The target was a CoA-binding protein from Candidatus Thermoplasmatota.

Target sequence: MALITQPQQVRRIAREAEVVAVVGMSLNRERSSYNIADRVRGLYRMYYVNPVYAGEEVRGETILSSLREVPEHIDIVDVFRNPRHVAPIMEEAVAVGGDVVWLQPGSESPEVIDAYRDKIDIIAHACLGVVVAGLS

Starting nanobody, numbered sequentially along the chain: QVQLVESGGGLVQPRGSLRLSCAASGFTFGLLEASWYRQAPGKEREMVSTIIFFKGRTNYSDSVKGRFTISRDNAKNTVYLHMNSLKPEDTAVYYCNARGLFEDPWGQGTQVTVSS

Backbone model:
Amino acid sequence: MALITQPQQVRRIAREAEVVAVVGMSLNRERSSYNIADRVRGLYRMYYVNPVYAGEEVRGETILSSLREVPEHIDIVDVFRNPRHVAPIMEEAVAVGGDVVWLQPGSESPEVIDAYRDKIDIIAHACLGVVVAGLS
Amino acid sequence: QVQLVESGGGLVQPRGSLRLSCAASGFTFGLLEASWYRQAPGKEREMVSTIIFFKGRTNYSDSVKGRFTISRDNAKNTVYLHMNSLKPEDTAVYYCNARGLFEDPWGQGTQVTVSS
Repeated sequence: MALITQPQQVRRIAREAEVVAVVGMSLNRERSSYNIADRVRGLYRMYYVNPVYAGEEVRGETILSSLREVPEHIDIVDVFRNPRHVAPIMEEAVAVGGDVVWLQPGSESPEVIDAYRDKIDIIAHACLGVVVAGLS
Repeated sequence: QVQLVESGGGLVQPRGSLRLSCAASGFTFGLLEASWYRQAPGKEREMVSTIIFFKGRTNYSDSVKGRFTISRDNAKNTVYLHMNSLKPEDTAVYYCNARGLFEDPWGQGTQVTVSS
């Protein structure tokens, strides 16, 4: 379990993932968390997790209340949240056995990273959409 | 100046084959996804095939599955539609669409006509 910083490792994870759970996606189309998360739609098998919007739909998919409701193994937990709210997400990701937590820009906290880097693999300081667009 | 240019359309006999090309330029990053759509006279534009660029994963409408193949050349930023066993009902203008991180353009279309 580590903080993953090597660009080739980051690219490999993005290329090989099949299941992505997006946590904290806004339904407000003017927010970057909506727009950036939406740009990778259909590239992976997507699950959307947001307790505030649980039961509503995004792109025809029902929003789940927690990672515990995702019915299959999660390759990437893709996080769009204020850093002060990220620790509970890390606990859920560890509990469900997700492979990697991807902290999108704006979701990083050095304290949270240090607390969880021995418990689950973490990517930070990178945008999944940018990485994927560069894989071709 | 994001641009998609389709080519390869034309007149073909039933059961014939064509290869359509869609050349992409001006995208800030590489392509995420590309698609072929078609529109026959008096009908709604419909999806024909899609490809996810970094994985090569493809999807097809039921009407073309087994007859058409979508492929890509990453080095050339080009998408192909290989059309086999063509039928008169495949007659349409074929449009390319591509999705980048910031871009979602359409091409101008290329006519495919299948005559008896």

Every structure and outcome here came from computational prediction rather than an assay.

## Round 1: position 31

We begin with L to V at position 31, in the binder's CDR1, where the leucine only grazed the target's S136. Introducing it gave no real shift in predicted binding. Valine grazed S136 too, while the binder's F29 and G30 lost contacts with target A133, and its N74 left S136. Apparently those contacts were dispensable. The starting design remained the baseline.

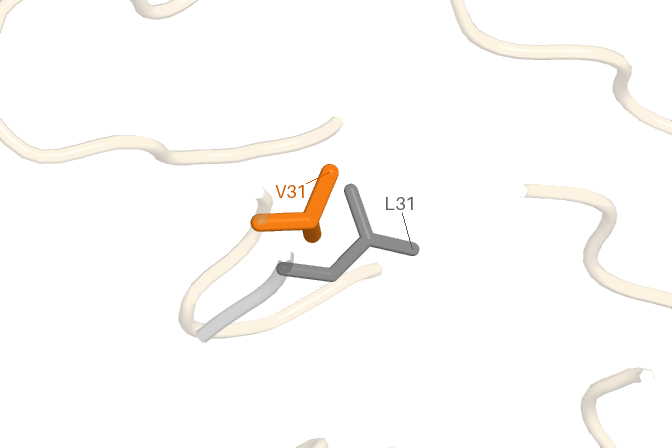
L to V at position 31, with the old side chain gray, the new one orange, and no target residue (blue in the close-ups) near enough to draw. Each close-up shows one of several predicted models, with close polar atoms joined by dashes; the description keeps to bonds found in a majority of the models.

## Round 2: position 52

Next came I to Q at position 52, in CDR2, where isoleucine rested against the target's L43. With this mutation, predicted binding weakened. Glutamine still met L43 and added a hydrogen bond to the target's G42 backbone, but the binder's R57 lost its bonds to the backbone of both. A polar amide may have suited this leucine less well than a hydrocarbon did. The baseline stood.

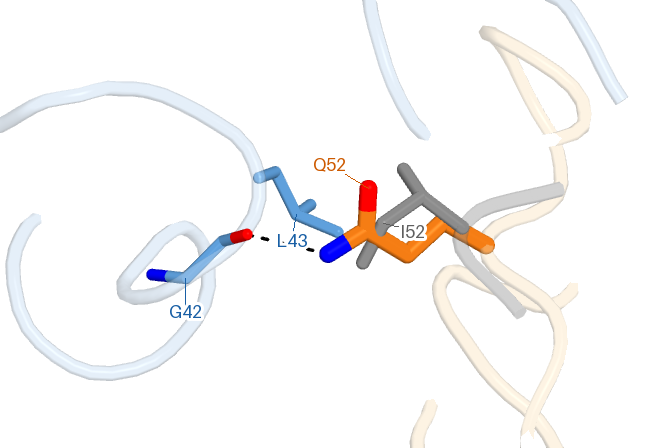
I to Q at position 52, beside target G42 and L43.

## Round 3: position 32

L to M at position 32 changed a CDR1 residue nestled against the target's L43, V132 and A133. It had a neutral influence on modelled binding. Methionine kept those partners and also reached target R39, so a flexible hydrophobic chain seemed an adequate substitute. The binder's R57 lost the same bonds as in round 2, suggesting that their loss alone did not explain that decline. Leucine stayed.

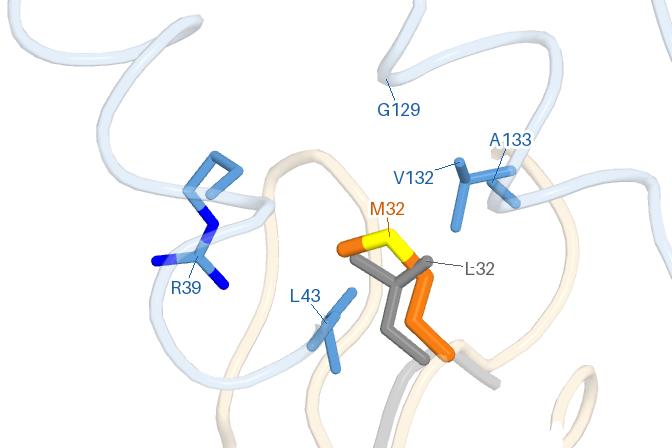
L to M at position 32, among target R39, L43, G129, V132 and A133.

## Round 4: position 103

In CDR3, the mutation was E to G at position 103, where the glutamate had a backbone hydrogen bond with the target's R39. The binder bearing it outperformed the baseline in the prediction. Glycine hardly reached R39, but the binder's L101 now lay against target A133, while some CDR1 and framework contacts fell away. Shedding the side chain, or loosening the backbone, may have let the loop settle better. This became the new baseline.

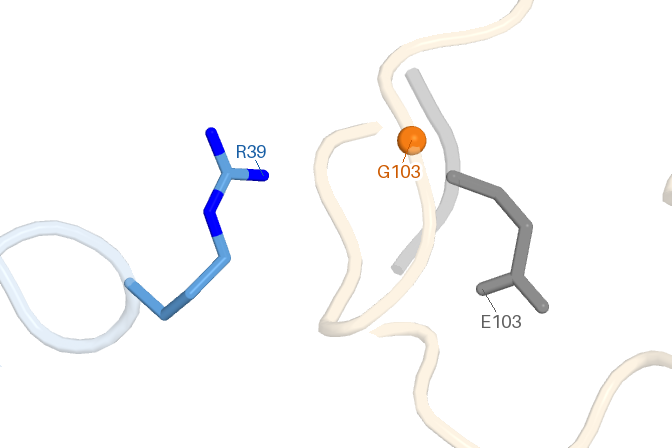
E to G at position 103, near target R39.

## Round 5: position 99

Then came R to I at position 99, in CDR3. The arginine hydrogen-bonded to the backbone of the target's R39 and R41, and leaned on R41 despite their shared positive charge. The computed verdict was a large loss. No reliable binding arrangement emerged, so there were no new contacts to inspect. Isoleucine presumably lacked the reach and hydrogen-bond donors this spot needed, and it was dropped.

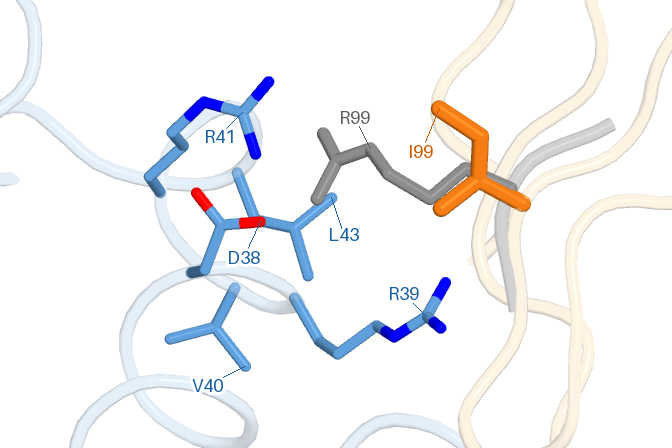
R to I at position 99, with target D38, R39, V40, R41 and L43.

## Round 6: position 29

F to T at position 29 replaced a CDR1 ring that by now only skimmed the target's V130, A133 and G134. The mutant was expected to bind about as well as the baseline. Threonine brushed A133 alone, the binder's F54 picked up target S136, and its L101 slipped off target R39. The ring had probably contributed little, and the baseline was unchanged.

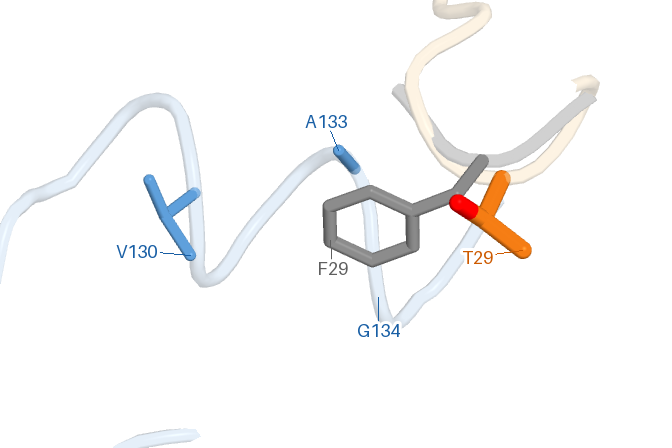
F to T at position 29, near target V130, A133 and G134.

## Round 7: position 101

Back in CDR3 came L to N at position 101, where leucine sat against the target's R39, G129, V130 and A133, all in helices. What followed was a steep decline in predicted binding. Asparagine made only glancing contact with R39 and A133, and the binder's R99 lost its bond to the R39 backbone. A short polar side chain probably could not cover this largely nonpolar patch. Leucine was retained.

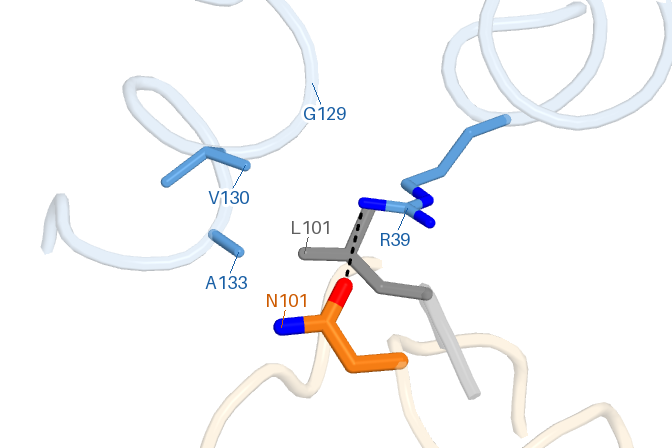
L to N at position 101, facing target R39, G129, V130 and A133.

## Round 8: position 100

Next door, G to A at position 100 altered a residue whose backbone hydrogen-bonded to the target's R39. With alanine in place, modelled binding stayed about the same. That bond survived, though the binder's L101 stopped resting on R39. There seemed to be room for a methyl group but no reward for it, so the baseline kept glycine.

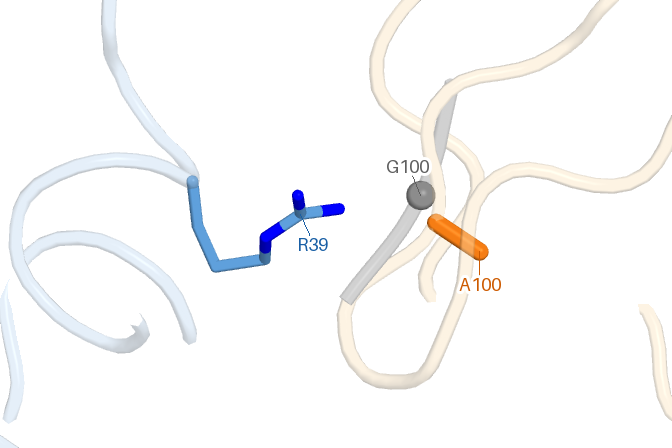
G to A at position 100, beside target R39.

## Round 9: position 99

R to W at position 99 returned to the arginine that held the backbone of the target's R39 and R41. This mutation strongly disfavored predicted binding and was set aside. As with isoleucine, no trustworthy complex resulted. Since even a large ring could not stand in, the site likely depended on arginine's flexible chain and polar tip rather than on bulk.

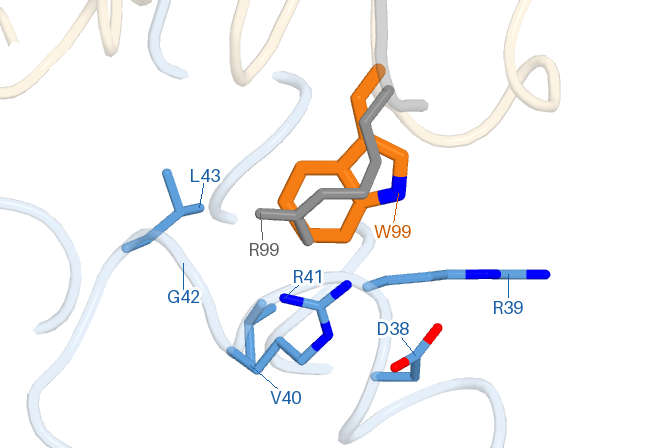
L-shaped

Correction aside, this close-up shows R to W at position 99, with target D38 through L43.

## Round 10: position 101

L to E at position 101 put an acid in place of the leucine covering the target's R39, G129, V130 and A133. This binder underperformed the baseline in the prediction. Glutamate only brushed R39 and V130, forming no salt bridge. Elsewhere, the binder's D104 gained one with target R41, and its G30 regained a backbone bond with target A133, but these did not compensate. As with asparagine, lost hydrophobic contact was the likely cost, and leucine stayed.

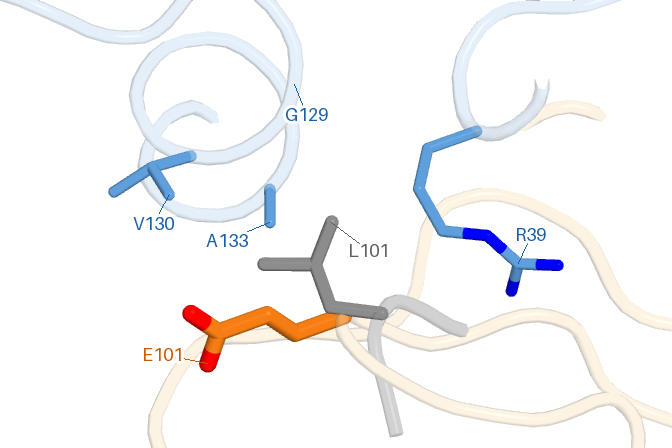
L to E at position 101, facing target R39, G129, V130 and A133.

## Round 11: position 31

L to E at position 31 revisited the leucine that lightly met the target's S136. The computed verdict was a heavy loss, and the mutation was discarded. The variant had no dependable placement on the target. Perhaps a charge was unwelcome near the target's largely nonpolar final helix, or it disturbed CDR1, but leucine's faint contact did not explain so large an effect.

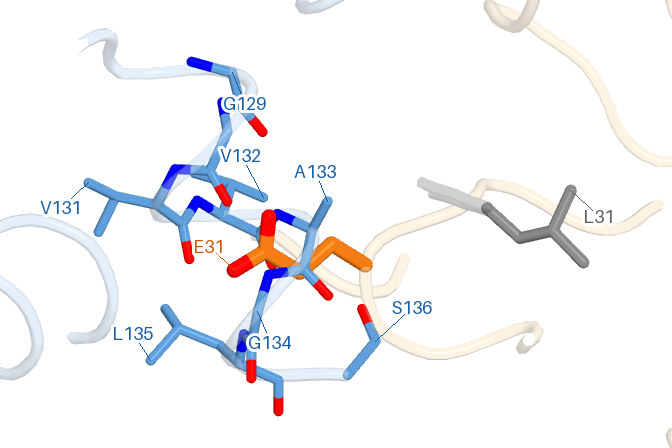
L to E at position 31, laid onto the earlier design's pose beside target G129 through S136.

## Round 12: position 100

G to S at position 100 again changed the glycine whose backbone bonded to the target's R39. The mutant was predicted to bind more tightly than the baseline. Serine kept that bond, while the binder's R99 lost its own bond to R39 and its L101 came away from that residue. Because alanine had been neutral, the hydroxyl may have mattered, although the contacts did not show how. Serine joined G103 in the new baseline.

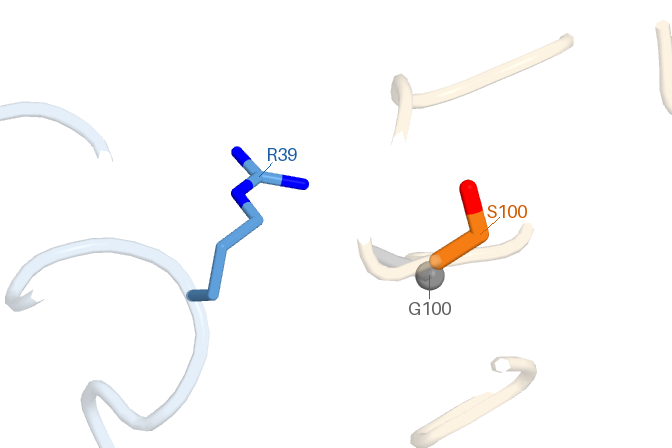
G to S at position 100, beside target R39.

## Round 13: position 103

G to M at position 103 restored a long side chain where glycine hardly met the target's R39. The result was a decline in predicted binding. Methionine made equally scant contact, and nothing else changed at the interface. Glycine had now beaten both a charged and a nonpolar residue, hinting that the loop benefited from its smallness or flexibility. It was kept.

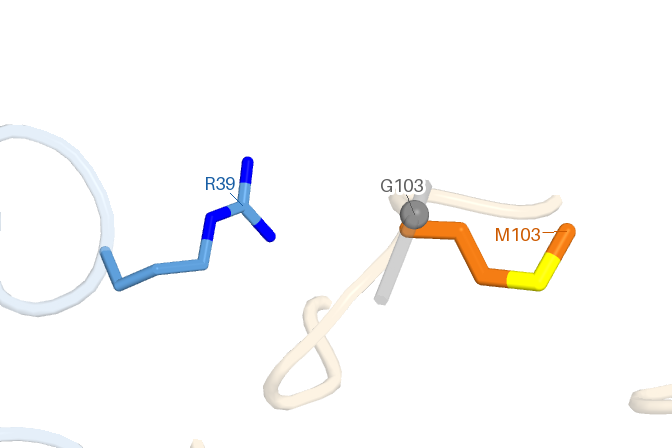
G to M at position 103, near target R39.

## Round 14: position 31

L to I at position 31 exchanged the leucine grazing the target's S136 for its isomer. With this swap, modelled binding weakened. Isoleucine grazed S136 just as leucine had, so the contacts offered no explanation. Nor could branching near the backbone be the whole story, since valine had been tolerated in the starting design. The baseline held.

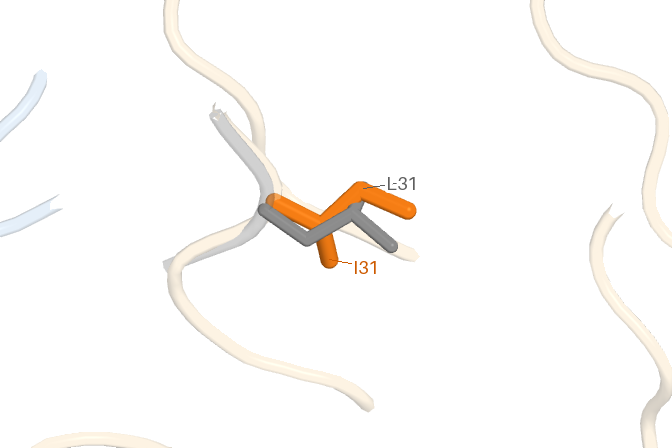
L to I at position 31, with no target residue close enough to draw.

## Round 15: position 57

R to E at position 57 reversed a CDR2 charge that by then lay only loosely against the target's E18 and L43. It sharply disfavored predicted binding. Glutamate found no stable partner. The binder's K55 lost its salt bridge with E18 and its contact with target Y44, bonding to the L43 backbone instead. Repulsion between the new acid and E18 plausibly unsettled this region, so arginine stayed.

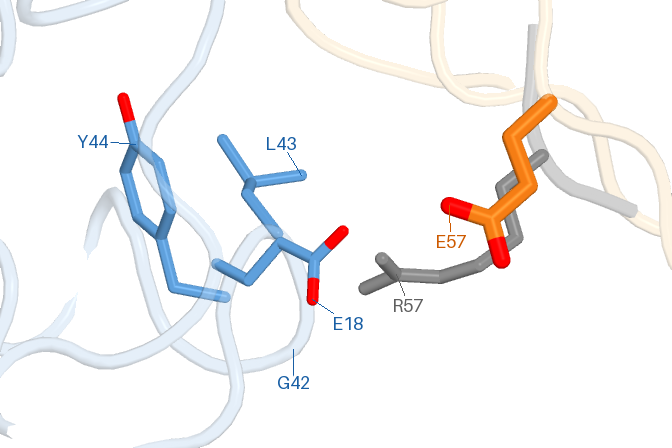
R to E at position 57, near target E18, G42, L43 and Y44.

## Round 16: position 30

G to S at position 30 added a side chain where CDR1 just brushed the target's A133. In the prediction, this binder performed like the baseline. Serine brushed A133 as well, while the binder's E33 gained contact with target L43 and its K55 left target Y44. This peripheral spot seemed to tolerate a small residue without benefiting, and glycine remained.

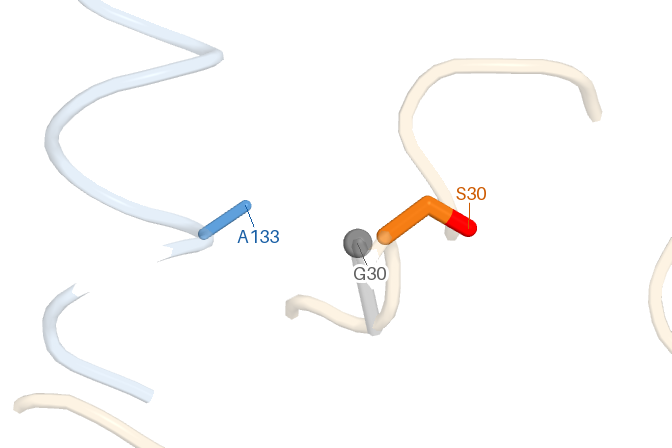
G to S at position 30, near target A133.

## What the predictions favored

The best design came from round 12 and carried E to G at position 103 and G to S at position 100. Its predicted binding was far better than the starting design's, though confidence in the modelled interface was only moderate.

Final sequence: QVQLVESGGGLVQPRGSLRLSCAASGFTFGLLEASWYRQAPGKEREMVSTIIFFKGRTNYSDSVKGRFTISRDNAKNTVYLHMNSLKPEDTAVYYCNARSLFGDPWGQGTQVTVSS

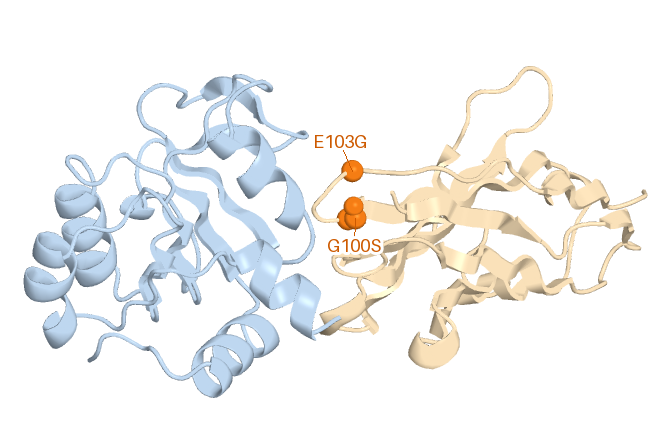
The final complex, with the target pale blue, the binder pale orange and the side chains changed from the start as orange spheres.

So what did this target want? The predictions favored hydrophobic side chains over its nonpolar surface: the binder's L101 on target G129, V130 and A133, its I52 on target L43, and leucine or methionine at 32 against L43, V132 and A133. The binder's F54 also lay against target L43, Y44, V132 and L135, and its K55 paired with target E18, though neither was mutated.

Around the target's R39 and R41, the predictions favored arginine at binder position 99 despite the like charge, serine at 100 and glycine at 103, with the binder's D104 forming a salt bridge to R39. Binder positions 29 and 30 tolerated the small polar residues tried. The changes to avoid were polar replacements at 52 and 101, hydrophobic replacements at 99, a long side chain at 103, isoleucine at 31, and an acid at either 31 or 57, where even faint contact did not mean freedom to mutate.